# A nanobody against a bacterial Rieske domain

The starting design is a nanobody that sits against the N-terminal strands and loops of a bacterial Rieske domain-containing protein. All structures and binding effects here are computed, and only experiments could confirm them.

Target: MTGPQFAAPLDVLVEGTATAVTVDGVDVALVREGDAVYAIRDECSHAAIPLSEGEVEGCEIECWLHGSRFDARTGKPLNLPATEAVPTYPTTITDGRVLVDVSAPTRS

Starting nanobody: QVQLQESGGGLVQPGGSLRLSCAASGSNVIIYFMGWYRQVPGKERELVATIDRKGKTNFADSARGRFTISRGNAKNTVYLQMNNLKPEDTAVYYCWSLYRLPGSGETWGQGTQVTVSS

The two are predicted to dock like this:
């Protein structure tokens, strides 16, 4: 399907952690910052492990295998060894529900 | 599909305690969250507590400090221990789950009544 799809209720998303969900067959990590939610592919770009298992500080997720951090807003790596960005996806919050459009990855 | 069955509701005096149980049935499904919402007639359902796959808990302000949430050994059952109950806790309590499908799946139990009255 195309367009925004249900991912999770907003009120179950806690700041300081990443939440793993699946949207239209795509594994997504959700990161909440205040009233904003960011959606990033739940796989580190340099190792096949879920980003949602990493530590979160603000909008940054640290991949636990090699310590690369990623900006959840843009998908860009903030330090080595990762050099490639991870896809991010548009989010919409409607009636307390977080929707994610995995068909429209944002450019990092 | 995941189906949820609640139990443990009832009538209790102010200051009392109840333990709600919720059992999930459905084979080989990854469950991202299990938890509890509650609803007073004429109002929207509100979050009470959740627990994720790693055991991280989240509580509404009204429940924090008085309620605890835990999983059973089989991971298909969650418990809500409600202590120091107040009349404003009177509601229908619904078990809720978010689980993995090709997209996120959401399911609700049929609800169990909790009444706090003298």

Numbering runs sequentially along each chain, not by an antibody scheme. The binder's CDR3 stretches from Trp96, against target Pro9 and Val12, to Glu106, beside target Phe6 and Arg97. Its CDR1 covers target Thr19 to Thr22, while framework Tyr37 and CDR2 Asn58 hydrogen-bond to target Asp11. Each step is compared with the reference, the best design up to that point.

## The CDR loops on the target's strands

The first step, F33Q, is predicted to be beneficial. Binder Phe33 rests on target Val12 and Thr19, whereas glutamine only grazes them. Elsewhere, binder Lys54 meets target Glu53 and binder Lys56 hydrogen-bonds to target Thr17, while binder Ser104 loses contacts. Any gain may come from this resettling, and Gln33 enters the reference.

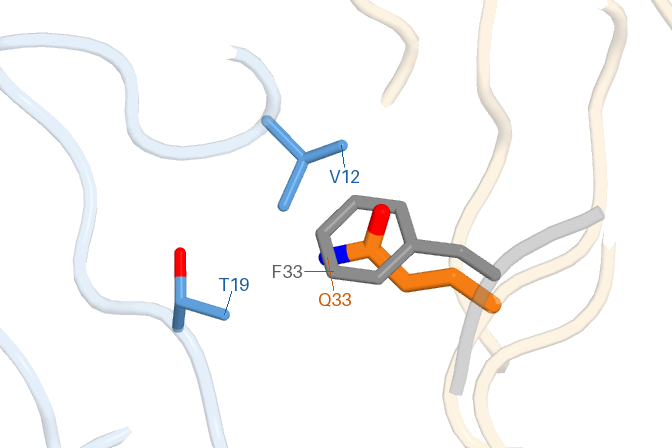
F33Q beside target Val12 and Thr19, with the old side chain gray, the new one orange and target residues blue. These views use one predicted model apiece and draw its polar contacts as dashes; the text goes by what most predictions agree on, which may be fewer bonds.

Y32I with L98P gives a much poorer predicted binder. No reliable pose emerges to replace the one in which binder Tyr32 covers target Ala20 to Thr22 and binder Leu98 touches target Phe6. Isoleucine lacks the ring and hydroxyl, and proline may distort CDR3, so either could be responsible.

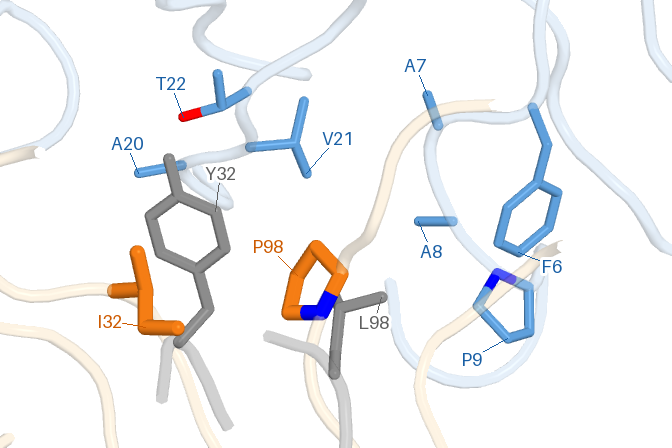
Y32I and L98P, with target Phe6 to Pro9 and Ala20 to Thr22.

R100F with E106D also comes out far behind in the prediction. In the reference, binder Arg100 forms a salt bridge with target Asp27, and binder Glu106 forms one with target Arg97. Phenylalanine has no charge and aspartate has less reach, but the variant cannot be placed with confidence and the effects cannot be separated.

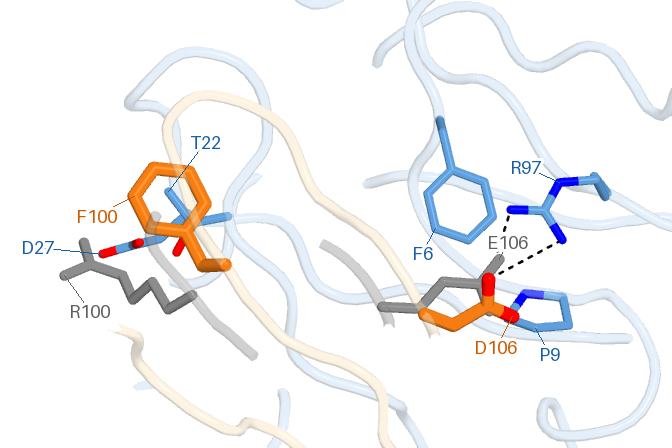
R100F and E106D, with target Phe6, Thr22, Asp27 and Arg97.

For K54R with G105E, the predicted effect is positive. Binder Arg54 lies against target Glu53 as the lysine does, keeping a positive charge near an acid. Binder Gly105 only brushes target Phe6, and the glutamate finds no lasting partner. With the Lys56 hydrogen bond also gone, the contacts offer no clear explanation. Both mutations are carried forward.

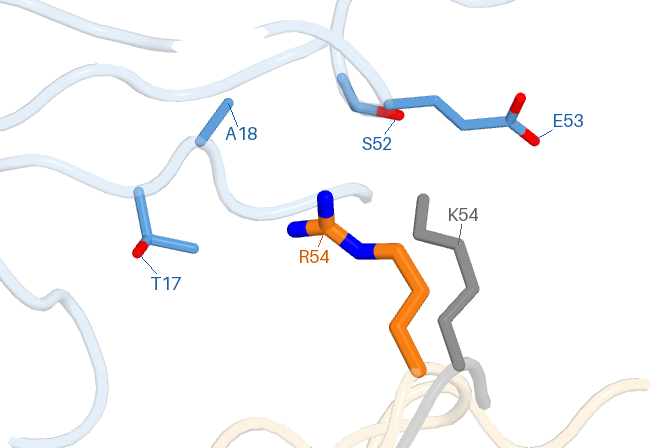
K54R near target Thr17, Ser52 and Glu53.

With Y32S and Q33L, predicted binding is weaker. Binder Ser32 hydrogen-bonds to the backbone of target Ala20 but gives up the ring's packing and the bond to target Thr22. Binder Leu33 fills in against target Val12 and Thr19, apparently without compensating.

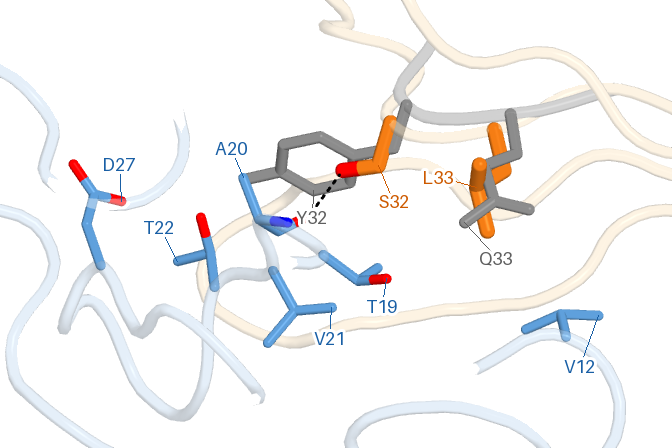
Y32S and Q33L, with target Val12 and Thr19 to Thr22.

## The charged rim of the interface

E106V is predicted to be strongly deleterious. Binder Glu106 lies against target Phe6, and the valine variant yields no dependable pose. A short, branched side chain may be unable to reproduce that packing, and it cannot offer target Arg97 the salt bridge seen in earlier models.

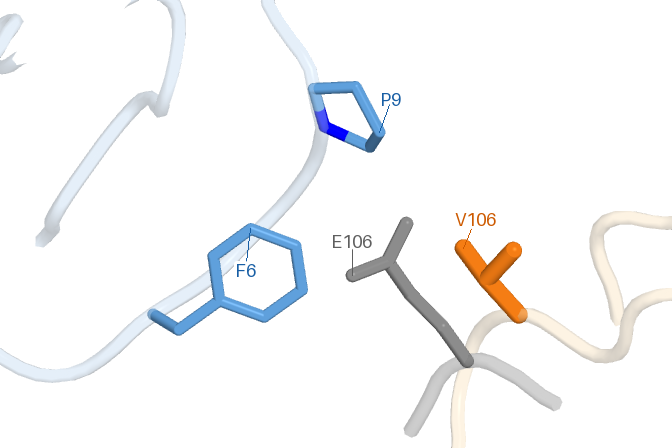
E106V beside target Phe6 and Pro9.

Pairing R54H with R100Q makes predicted binding far weaker. Binder His54 no longer holds target Glu53. Binder Gln100 keeps the hydrogen bond to target Thr22 but loses the salt bridge to Asp27. Both mutations remove positive charge facing an acid, a plausible cause, though neither is isolated.

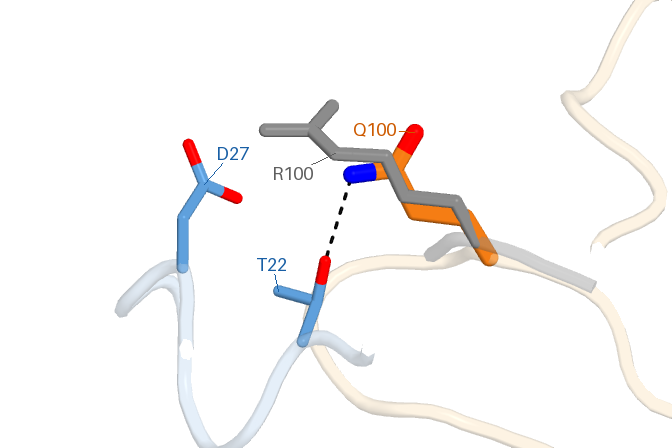
R100Q beside target Thr22 and Asp27.

P102R comes out ahead in the prediction. Binder Pro102 already forms main-chain hydrogen bonds with target Asp24 and Gly25. Arginine preserves them, lies along both residues and adds a salt bridge to Asp24. The gain probably comes from matching this acidic loop without disturbing the backbone pairing, and Arg102 joins the reference.

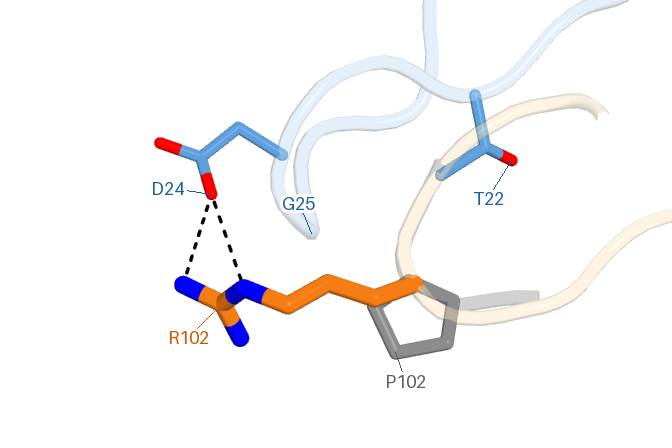
P102R with target Thr22, Asp24 and Gly25.

## The strand around target Thr22 and its neighbors

The predicted effect of S104N is negative. Binder Ser104 hydrogen-bonds to the backbones of target Ala7 and Thr22. Asparagine also reaches target Phe6, but the main-chain pairing with Thr22 disappears and binder Tyr32 slips off target Ala20. The larger side chain seems to nudge the loops out of place.

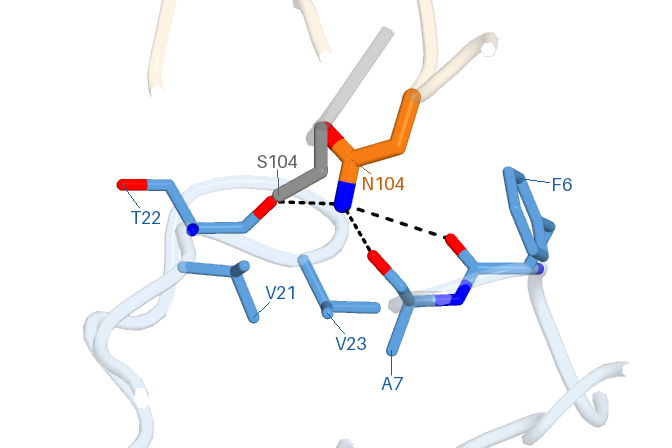
S104N among target Phe6, Ala7 and Val21 to Val23.

Y32M is a far poorer predicted binder. Methionine still touches target Ala20 but loses Val21 and the hydrogen bond to Thr22. Binder Arg102 also loses its main-chain bond to target Asp24, suggesting that the tyrosine helps position CDR3.

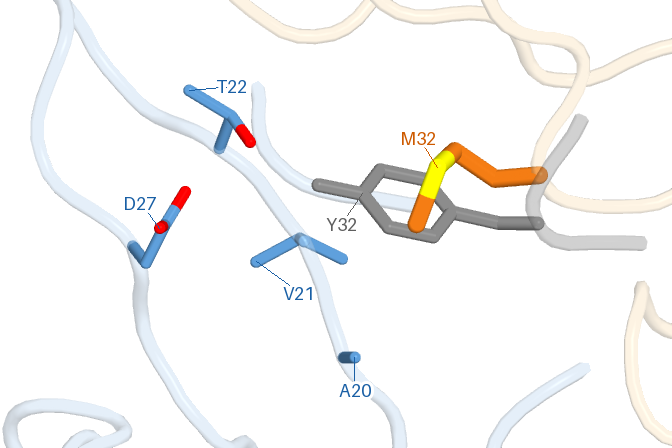
Y32M with target Ala20, Val21, Thr22 and Asp27.

R100K is predicted to be neutral, and the reference keeps its arginine. Lysine drops the hydrogen bond to target Thr22 but still leans on it and retains the salt bridge to Asp27. Charge therefore appears to matter more here than that hydrogen bond.

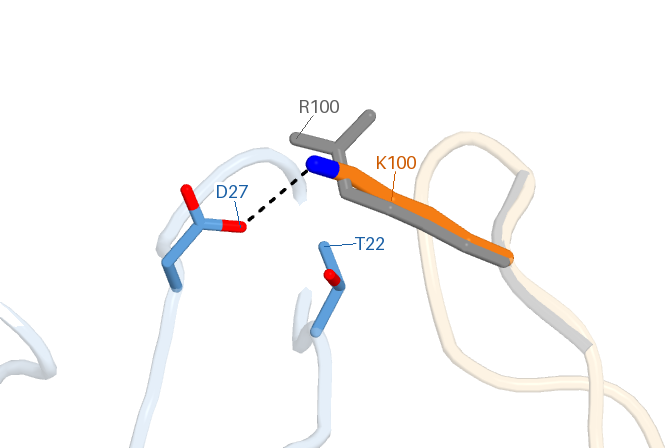
R100K beside target Thr22 and Asp27.

Y32E combined with R102Y falls far behind in the prediction. Binder Glu32 keeps only the contact with target Ala20 and brings an acid toward an already acidic surface. Binder Tyr102 hydrogen-bonds to target Asp24 but cannot form the salt bridge. Either loss could contribute.

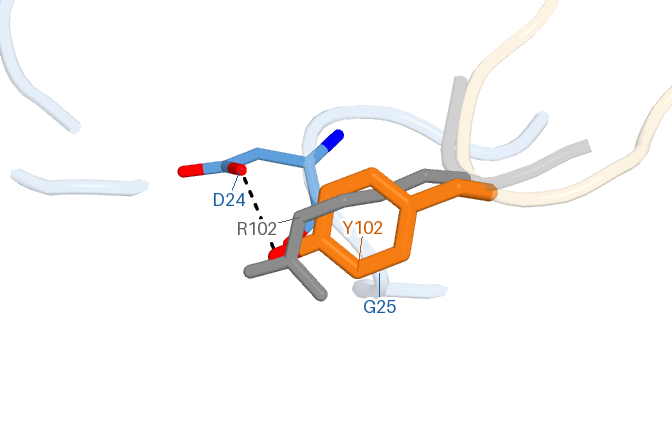
R102Y beside target Asp24 and Gly25.

Y32L is predicted to be highly deleterious. Leucine hardly reaches target Ala20 and Val21 and cannot hydrogen-bond to Thr22 through its side chain. Binder Arg100 and Arg102 lose hydrogen bonds too. As with methionine, hydrophobicity alone seems a poor substitute for a flat ring with a polar tip.

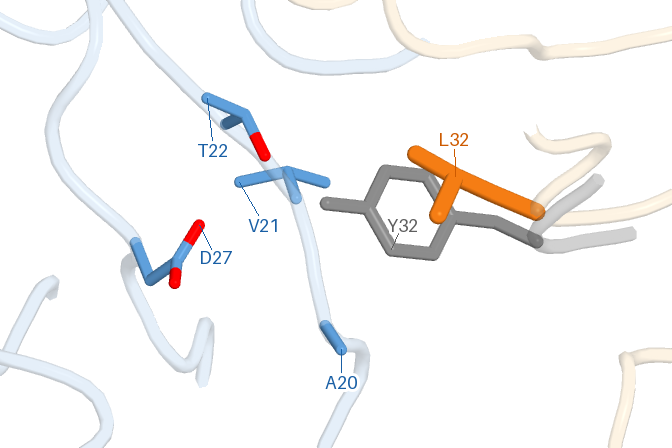
Y32L with target Ala20, Val21, Thr22 and Asp27.

## The patch around target Val12 and Phe6

For Q33Y with R54N, the predicted effect is strongly negative. Binder Tyr33 gains packing on target Val12 and Thr19 and a hydrogen bond to Thr19, while binder Asn54 lets go of target Glu53. Losing the arginine may outweigh those gains, but the tyrosine could itself fit badly.

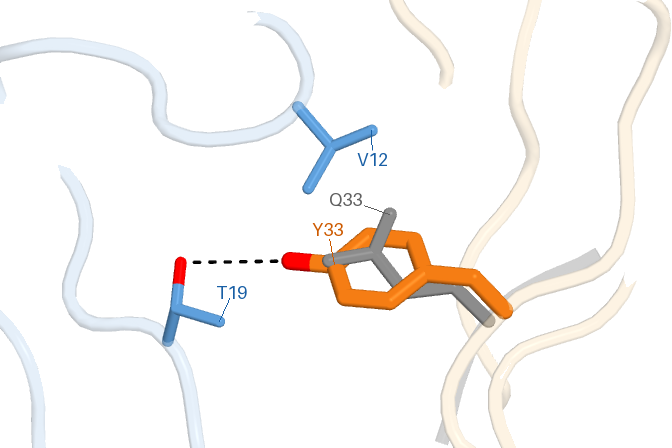
Q33Y beside target Val12 and Thr19.

Q33F, restoring the original residue, leaves predicted binding essentially unchanged, so Gln33 stays. The ring again rests on target Val12 and Thr19, but binder Arg54 loses its packing on target Glu53. Glutamine's early advantage apparently depends on the surrounding sequence.

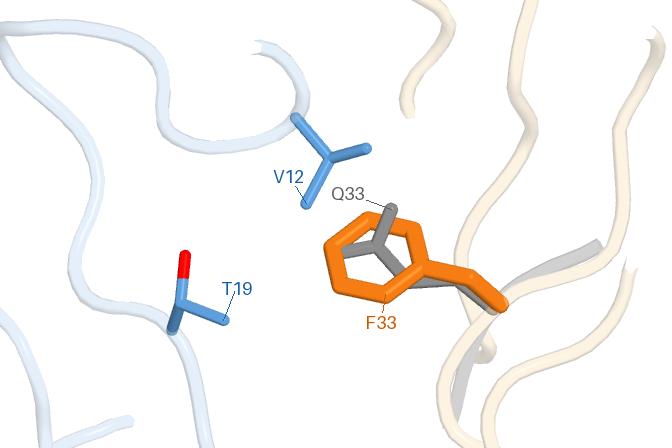
Q33F beside target Val12 and Thr19.

With E106K, predicted binding is much weaker. Binder Glu106 touches target Phe6 and pairs with target Arg97, whereas the lysine variant has no trustworthy pose. Repulsion between the lysine and that arginine is a reasonable inference.

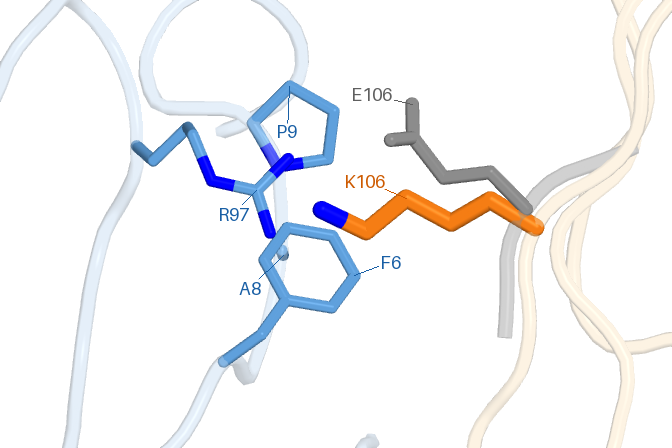
E106K laid onto the earlier design's pose, with target Phe6, Ala8, Pro9 and Arg97.

T50V with E106F comes out behind in the prediction. Binder Val50, like the threonine, only skims target Val12. Binder Phe106 forfeits the salt bridge to target Arg97 but spreads over Phe6, Pro9 and Val12, while binder Trp96 and Leu98 lose contacts there. The ring's packing may explain why this variant keeps a pose, although it appears to displace its neighbors.

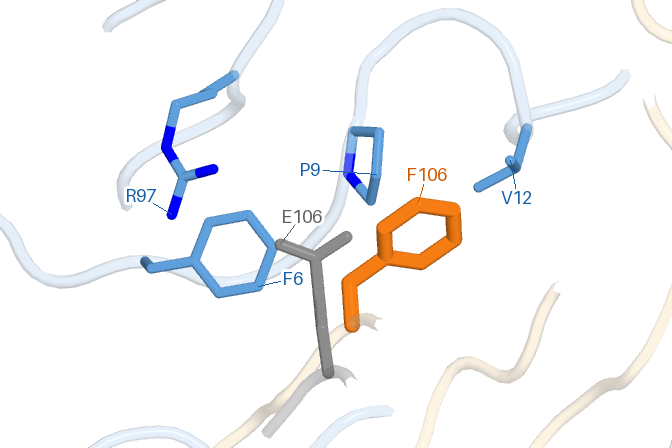
E106F with target Phe6, Pro9, Val12 and Arg97.

## What the target asks of a binder

The best design carries F33Q, K54R, P102R and G105E. It is a far better predicted binder than the start, with a confidently modelled interface.

Final nanobody: QVQLQESGGGLVQPGGSLRLSCAASGSNVIIYQMGWYRQVPGKERELVATIDRRGKTNFADSARGRFTISRGNAKNTVYLQMNNLKPEDTAVYYCWSLYRLRGSEETWGQGTQVTVSS

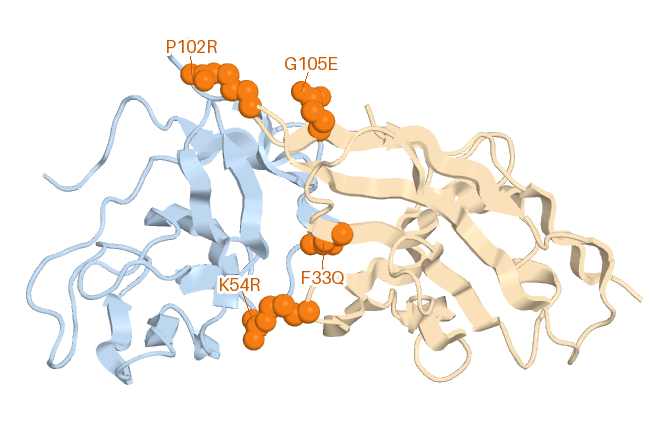
The final complex, with the target pale blue, the binder pale orange and side chains that differ from the start as orange spheres.

The predictions favor tyrosine at binder position 32, lying over target Ala20 and Val21 and hydrogen-bonding to Thr22. They favor positive charge facing the target's acids: arginine or lysine at 100 for Asp27, arginine at 102 for Asp24 and, less certainly, arginine at 54 for Glu53. Glutamate is preferred at 106, between target Phe6 and Arg97, and a small serine at 104 preserves the backbone pairing with target Thr22.

Binder Trp96 and Leu98 supply hydrophobic packing, and Tyr37, Leu47 and Asn58 hold target Asp11, though none is tested alone. Position 33 accepts glutamine or phenylalanine. The predictions argue against replacing Tyr32, enlarging Ser104, removing the basic residues or changing Glu106, especially to valine or lysine. Extra contacts at one position seem to help little when the neighbors lose theirs.